# Editing a minibinder against a PIN domain protein

A methionine lies on one of the target's helices, close to an arginine and a serine, in a site where oily and charged side chains mingle. The target is a PIN domain-containing protein from Chloroflexota, and the binder is a 63-residue minibinder. All structures and binding effects here are computed estimates that only experiments could confirm.

Target sequence: MNNLDAIIDSSVLLSYKSGDPFTKNLMFKAIDEEISLGITTFSLFIIWSSSDFDRKSEMGFTSLIEYLTIIEITLENAKNAGNILRTSGALTKDIKSIEKFFIQEFQNQYSKIVITDSASNYDELKIDLTDPETFIKANQTTKTS

Starting binder: MTKEEVRLLAHKTNARRFPVGEPPKNPELYDQLDDFIDAVEAGKYSAEEGEKRLLELIKKLNQ

Computed backbone of the complex, before any changes:
């Protein structure tokens, strides 16, 4: 594993699809192999399950994930994410709300910052988050030499 | 290029098709790229023919 620079969640891919300039910059850096971004298979499940998912979406995301590091969910990951959910006291009503427990598990496992466009979804978790704009600006400062 | 290099460059090119929030300049060219990728994944083209077809598509996409 892994020289990941960060873990992204599904909101980052959705923002990319919708034309957000900061997520465009972020994804282009990953496509150009300037940074390494990890994404969980659960986040990909969320993307593939979108009600507006069509062939163009599938072809584009299939190509994009060639340039992302796919983080598989192991038995131990499932146990740990389940424990995080149980101890958080959260009652989750939909499938998308479960993503954050896997994201927390993978941050615990890899010690990497998580990039999200939906930070408020993580309010009940102690997780190290950033957003695409902040991440890009931090990386521009380190690479302007 | 090898067949694998052609496949990867096709995916690299197609990975940039987003964002779709701006009107696509050449929507039919991305349909052609999708069809090309399907054909490459099915093993349809030699490395030489695949490279030729891909570079023509990339040239058109950059116009």
């Amino acid at each position: 594993m892994n020289n990941l620079d960060a873990i992204i969640d599904s909101s980052v891919l959705l923002s990319y699809k919708s034309g957000d300039p900061f997520t465009k910059n972020l994804m282009f850096k990953a496509i150009d192999e300037e940074i390494s971004l990890g994404i969980t298979t659960f986040s990909l499940f969320i993307i593939w399950s979108s009600s507006d998912f069509d062939r163009k979406s599938e072809m584009g995301f299939t190509s994009l994930i060639e340039y992302l590091t796919i983080i598989e969910i192991t038995l131990e990951n499932a146990k740990n994410a389940g424990n995080i959910l149980r101890t958080s006291g959260a009652l989750t009503k939909d499938i998308k709300s479960i993503e954050k427990f896997f994201i927390q598990e993978f941050q615990n496992q890899y010690s990497k910052i998580v990039i999200t466009d939906s930070a408020s979804n993580y309010d009940e978790l102690k997780i190290d988050l950033t957003d695409p704009e902040t991440f890009i600006k931090a990386n521009q400062t380190t690479k302007t030499s | 290029m090898t067949k694998e290099e052609v496949r990867l460059l096709a995916h690299k090119t197609n990975a940039r098709r987003f964002p779709v929030g701006e009107p696509p300049k050449n929507p039919e060219l991305y349909d052609q790229l999708d069809d090309f990728i399907d054909a490459v994944e099915a093993g349809k083209y030699s490395a030489e023919e695949g490279e030729k077809r891909l570079l023509e598509l990339i040239k058109k996409l950059n116009q």

The binder's first helix runs along the target's Ile31, Ser63, Glu66 and Tyr67. The following loop reaches target Tyr16 and Phe61, and the second helix meets target Arg55 and Met59. Every edit is to the binder, and each variant is compared with the baseline, the best design so far.

## Phe18Gln and Pro19Glu

Per the model, Phe18Gln with Pro19Glu probably lowers affinity. In the loop, Phe18 rests against target Tyr16, Lys17, Gly60 and Phe61, whereas glutamine reaches only Lys24. Position 19 moves from target Lys24 to Lys17. Losing either the aromatic cover or proline's stiffness could be responsible, and both edits are dropped.

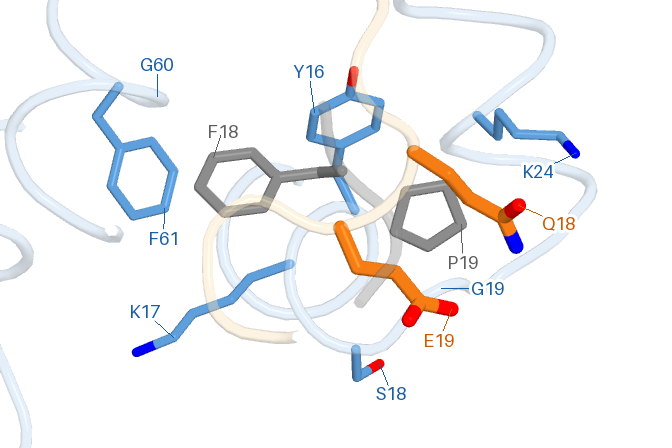
Phe18Gln and Pro19Glu near target Tyr16, Lys17, Lys24 and Phe61, with old side chains gray, new ones orange and target residues blue. In every panel, a dashed line is a polar contact in that particular model; some don't hold up in repeat predictions, and the text doesn't count them.

## Asp38Glu

Upon Asp38Glu, the complex is predicted to form more readily. This second-helix position keeps its salt bridge to target Arg55 and now also touches Met59. The extra methylene probably provides a more comfortable reach. Glu38 joins the baseline.

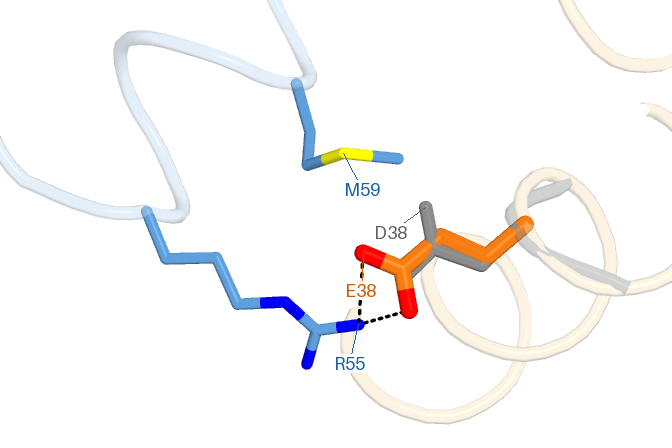
Asp38Glu with target Arg55 and Met59.

## Leu9Lys

For predicted binding, Leu9Lys is beneficial. Leu9, in the first helix, has no lasting target contact, and lysine only grazes Tyr67. The pose shifts, however: binder Lys12 pairs with target Glu33 and binder Leu8 settles against Glu66, while binder Ala15 lets go of Tyr16 and Leu64. The benefit appears indirect, and Lys9 is carried forward.

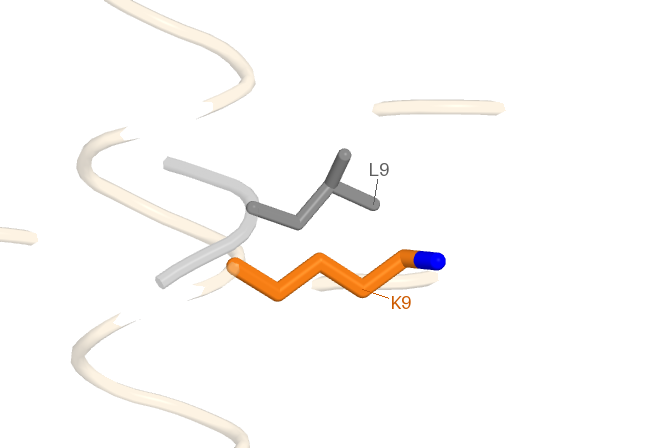
Leu9Lys, with no target residue close enough to be drawn.

## His11Tyr

If you make His11Tyr, predicted binding goes down sharply. His11, in the first helix, lies against target Ser63 and Glu66 and hydrogen-bonds to Ser63. Tyrosine keeps the packing and adds Thr62, but loses the bond. Binder Asn14 also loses its bond to the target's Met59 backbone. The larger ring seems to upset a precise polar fit, so His11 stays.

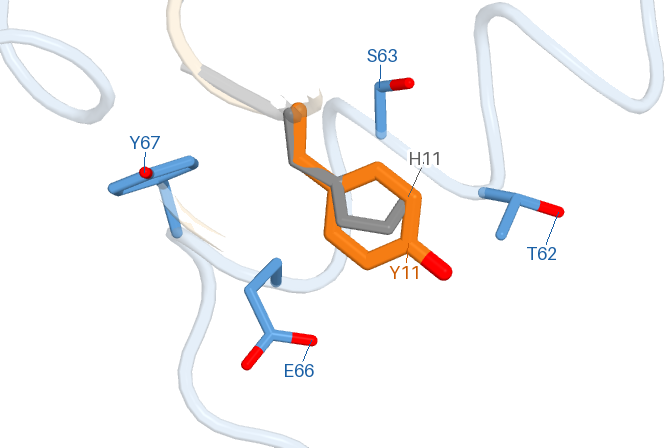
His11Tyr among target Thr62, Ser63, Glu66 and Tyr67.

## Ile37Met

All told, the Ile37Met variant is expected to bind about as well as the baseline. Both side chains rest on target Met59 from the second helix, suggesting that this contact accepts a branched or a flexible hydrophobic group. Ile37 is retained.

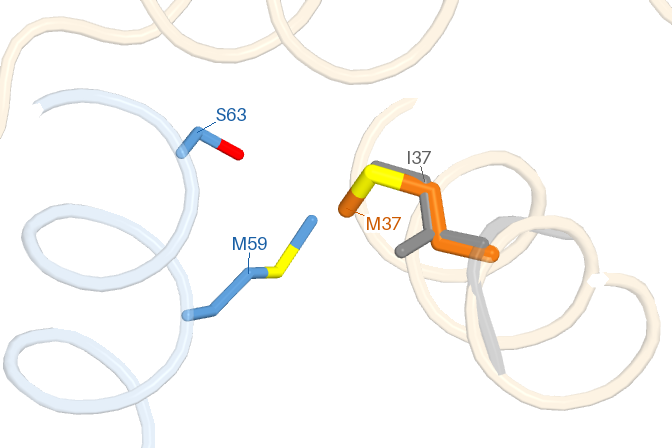
Ile37Met beside target Met59 and Ser63.

## Lys12Met

In this binder, Lys12Met reduces modelled binding. From the first helix, Lys12 lays its carbon chain against target Ile31 and Tyr67 and pairs its tip with Glu33. Methionine preserves the packing but cannot form the salt bridge, and binder Arg16 loses packing against target Ile31 and Asp32. A positive tip probably suits this acidic edge, and lysine remains.

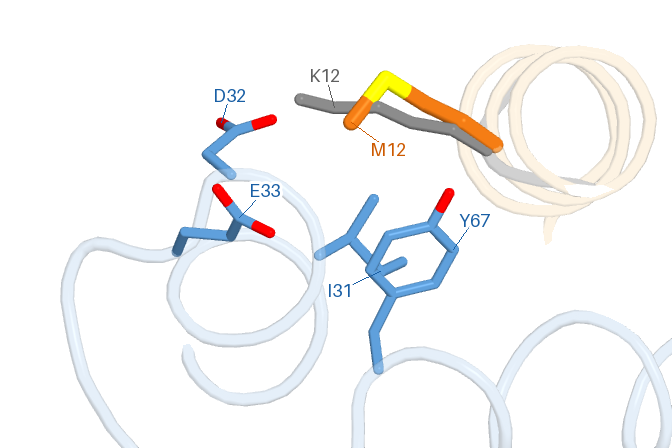
Lys12Met near target Ile31, Asp32, Glu33 and Tyr67.

## Ala15Val and Asp34Thr

Per the model, Ala15Val with Asp34Thr probably boosts affinity. In the first helix, valine extends alanine's contacts with target Ile31 and Ser63 to Phe28 and Leu64. In the second, threonine stays on target Met59 but gives up aspartate's salt bridge to Arg55. Binder Lys12 also switches from target Glu33 to Asp32.

Better filling of a hydrophobic hollow is a plausible explanation, though neither edit is tested alone. Both enter the baseline.

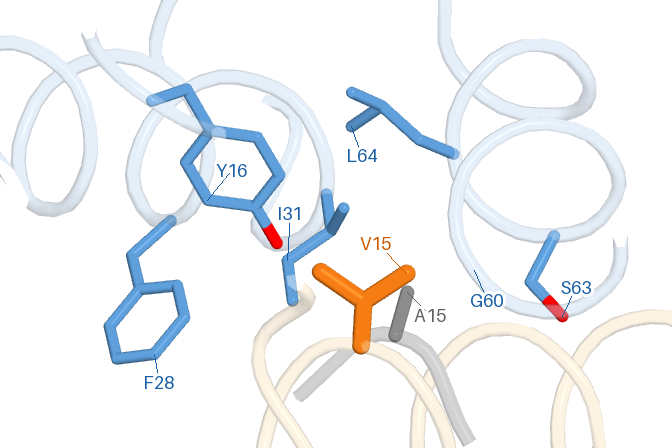
Ala15Val amid target Phe28, Ile31, Ser63 and Leu64.

## Val15Ile and Gly21Trp

Upon Val15Ile and Gly21Trp, the complex is predicted to form less readily. Isoleucine adds target Tyr67 to valine's contacts, and tryptophan presses on Tyr16, Gly19 and Lys24 where the loop glycine only brushed the surface. Yet binder Val20 loses its hold on target Lys56 and Ser57. Either bulkier residue may displace its neighbors, and neither is kept.

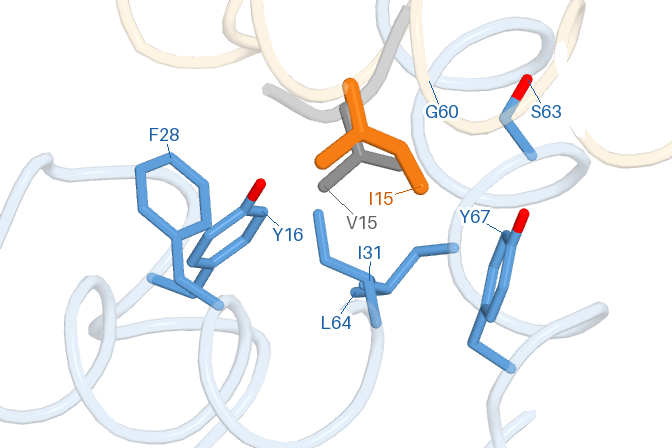
Val15Ile with target Phe28, Ile31, Leu64 and Tyr67.

## Pro19Leu

For predicted binding, Pro19Leu is very harmful. In the current baseline, this loop proline touches target Phe28 and its backbone hydrogen-bonds to Lys56. Leucine loses both interactions and lies against Tyr16, Gly60 and Leu64 instead. Proline restricts backbone rotation, so it probably holds the loop in a useful shape. It stays.

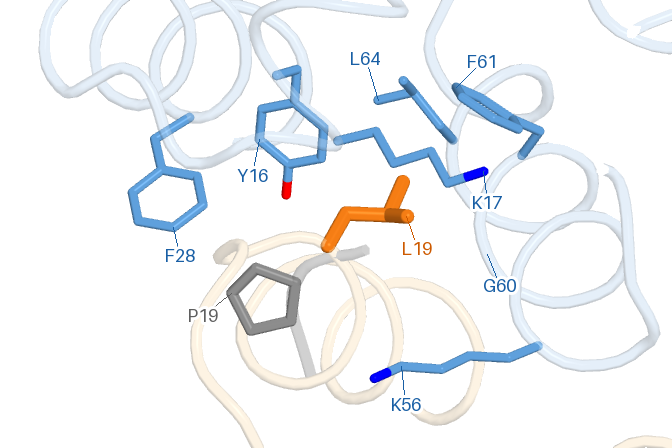
Pro19Leu near target Tyr16, Phe28, Lys56, Gly60 and Leu64.

## Leu8Ile

If you make Leu8Ile, computed binding goes down. Leu8, in the first helix, touches target Glu66 and makes a backbone hydrogen bond to Tyr67. Isoleucine keeps both and adds packing on Tyr67, so the contacts do not explain the decline. Branching next to the backbone may suit the helix less well. Leu8 is retained.

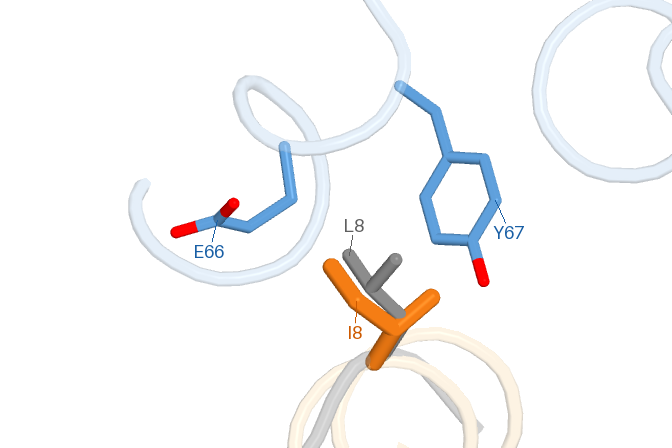
Leu8Ile beside target Glu66 and Tyr67.

## Lys9Phe

All told, the Lys9Phe variant is predicted to bind much like the baseline. Either side chain only skims target Tyr67, so the earlier gain from lysine is unlikely to depend on its charge. The salt bridge from binder Lys12 to target Asp32 disappears without evident cost. Lys9 remains.

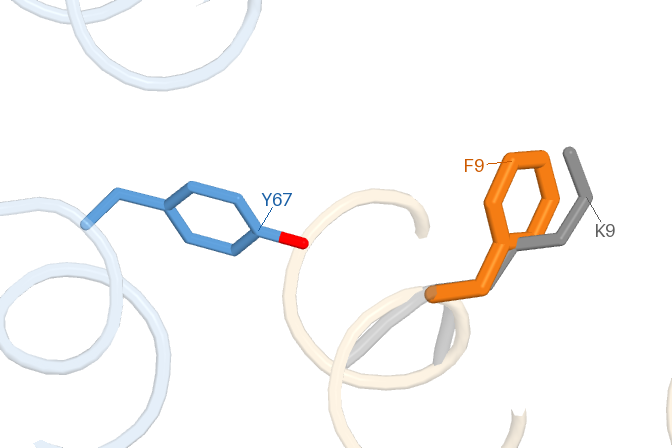
Lys9Phe near target Tyr67.

## His11Phe

In this binder, His11Phe greatly reduces predicted binding. No reliable pose emerges, so the new contacts cannot be described. Phenylalanine lacks the ring nitrogens that let histidine bond to target Ser63. Together with the tyrosine result, this suggests that an aromatic ring alone is insufficient. His11 stays.

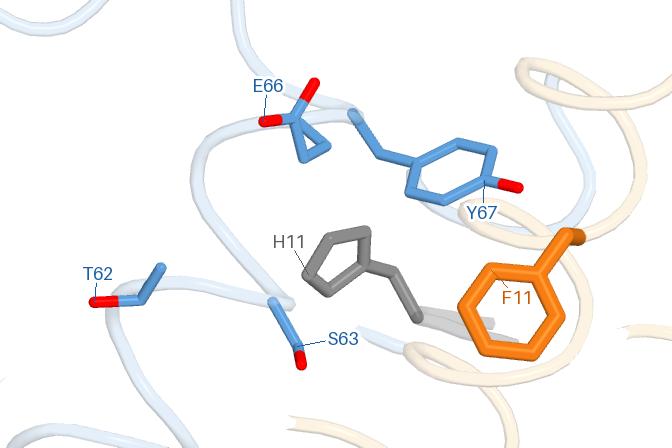
His11Phe laid onto the baseline's pose, with target Thr62, Ser63, Glu66 and Tyr67.

## Asp35Ser

Per the model, Asp35Ser probably does not alter affinity. Asp35, in the second helix, began with a salt bridge to target Arg55 but now scarcely reaches it. Serine makes no lasting contact, so there seems to be little to lose. The baseline is unchanged.

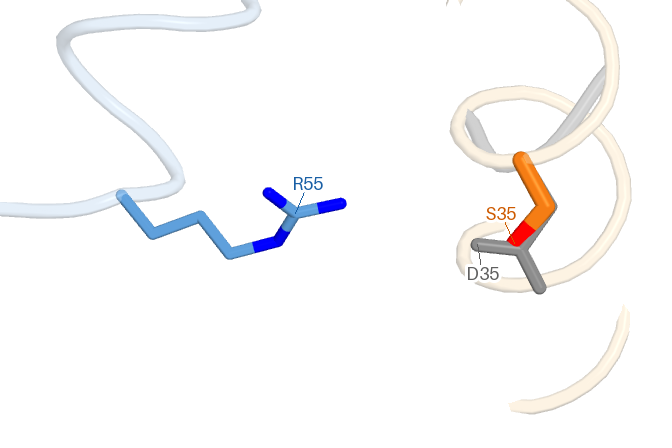
Asp35Ser near target Arg55.

## Leu8Phe and Phe18Met

Upon Leu8Phe and Phe18Met, the complex is expected to form far less readily. Phe8 keeps leucine's contacts and adds packing on target Tyr67, much as isoleucine did. In the loop, Phe18's contact is by now a backbone hydrogen bond to target Lys56, and methionine loses steady contact altogether. A disturbed loop is plausible, but either edit could contribute. Both are discarded.

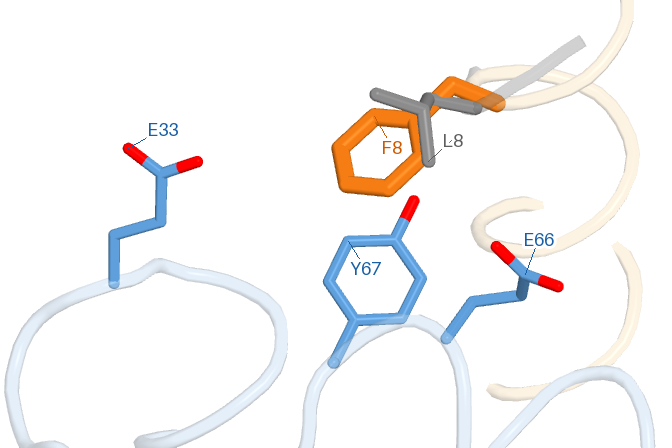
Leu8Phe with target Glu33, Glu66 and Tyr67.

## Pro24Val

For predicted binding, Pro24Val is inconsequential. Both residues rest against target Lys56 from the loop, so a small nonpolar side chain appears sufficient. Binder Phe18 loses its backbone bond to Lys56, and Lys12 its salt bridge to target Asp32, suggesting that neither is indispensable. Pro24 is kept.

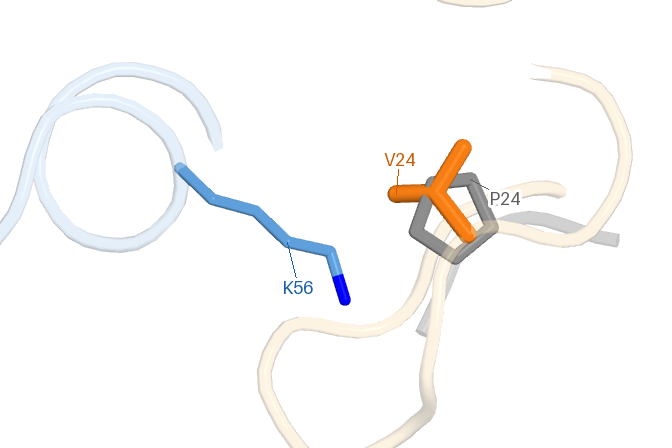
Pro24Val against target Lys56.

## Phe18Trp

If you make Phe18Trp, modelled binding falls steeply. Tryptophan only grazes target Lys56, without the backbone bond, and binder Lys12 parts from target Asp32. Those same bonds are lost harmlessly with Pro24Val, so they hardly explain the drop. Phenylalanine's size and shape may support the loop itself, and it stays.

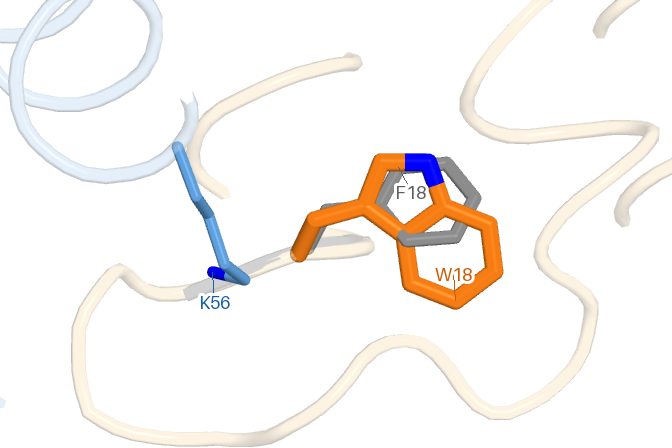
Phe18Trp near target Lys56.

## Glu38Gln

All told, the Glu38Gln variant is computed to bind no differently. Glutamine gives up the salt bridge to target Arg55 and leans on Met59, while binder Asp35 takes over the pairing with Arg55. Length may matter more than charge here, at least with another acid nearby. Glu38 remains.

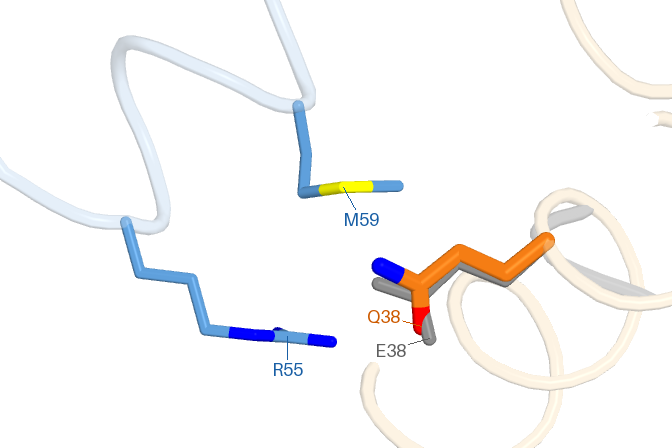
Glu38Gln with target Arg55 and Met59.

## Val20Trp

In this binder, Val20Trp sharply reduces predicted binding. Val20, in the loop, nestles among target Tyr16, Lys17, Ser57, Gly60 and Phe61. Tryptophan touches the same residues, but binder positions 18, 19 and 20 all lose their backbone bonds to target Lys56, and Asn14 loses its bond to the Met59 backbone. The large ring probably props the loop away from the surface. Valine is retained.

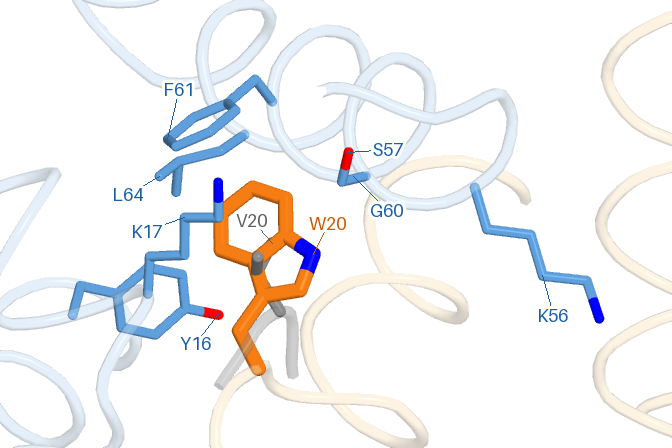
Val20Trp among target Tyr16, Lys17, Lys56, Ser57, Gly60 and Phe61.

## Lys12Glu and Glu22Lys

Per the model, Lys12Glu with Glu22Lys probably lowers affinity. Glu12 still packs on target Ile31 and Tyr67 and gains a backbone bond to Tyr67, but it places a negative charge beside Asp32. In the loop, Lys22 keeps the backbone bond to target Lys56 and loses glutamate's salt bridge to Lys24. Both reversals work against the local charge, though their effects cannot be separated. Neither is adopted.

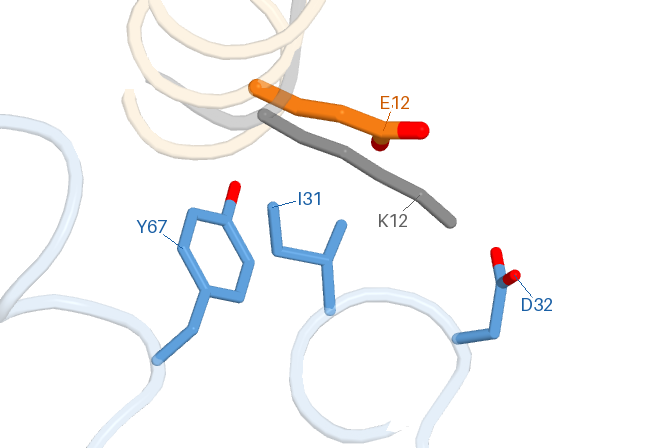
Lys12Glu beside target Ile31, Asp32 and Tyr67.

## The best design

The best design is the baseline established by Ala15Val and Asp34Thr, which also carries Asp38Glu and Leu9Lys. It is predicted to bind far better than the starting binder, and its interface is modelled with confidence.

Final binder: MTKEEVRLKAHKTNVRRFPVGEPPKNPELYDQLTDFIEAVEAGKYSAEEGEKRLLELIKKLNQ

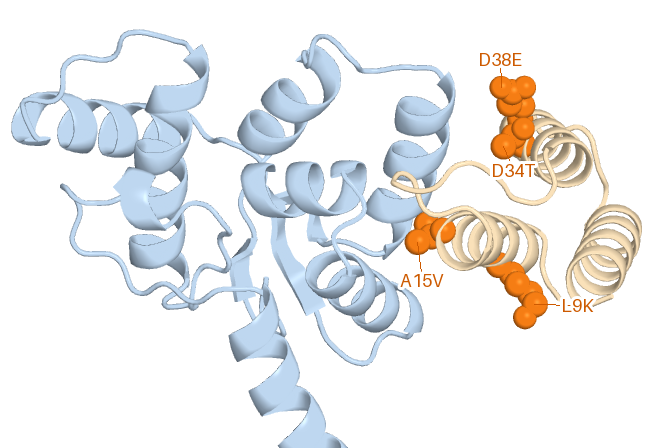
The whole final complex, with the target pale blue, the binder pale orange and side chains that differ from the start shown as orange spheres.

## What this target wants from a binder

Along the binder's first helix, the predictions favor His11 and Asn14 hydrogen-bonding to target Ser63, with leucine at position 8 and a compact valine at 15 against target Phe28, Ile31 and Leu64. Positive residues complement the target's acids: Arg7 pairs with Glu66, and Lys12 and Arg16 with Asp32. Arg7, Asn14 and Arg16 are never edited, so their roles rest on contacts alone.

In the loop, the predictions favor Phe18, Pro19 and a small hydrophobic Val20, which together present the backbone to target Lys56, while Glu22 pairs with target Lys24. The second helix is more forgiving, with isoleucine or methionine at 37 against target Met59, and glutamate or glutamine at 38. Positions 9, 24 and 35 also tolerate the alternatives tried against the later baselines.

The modelled results argue against tyrosine or phenylalanine at 11, tryptophan at 18 or 20, replacing Pro19, and removing the positive charge at 12. Several variants add packing yet are predicted to bind more weakly, so extra bulk appears worthwhile only where it leaves the loop's shape and the polar fit around target Ser63 intact.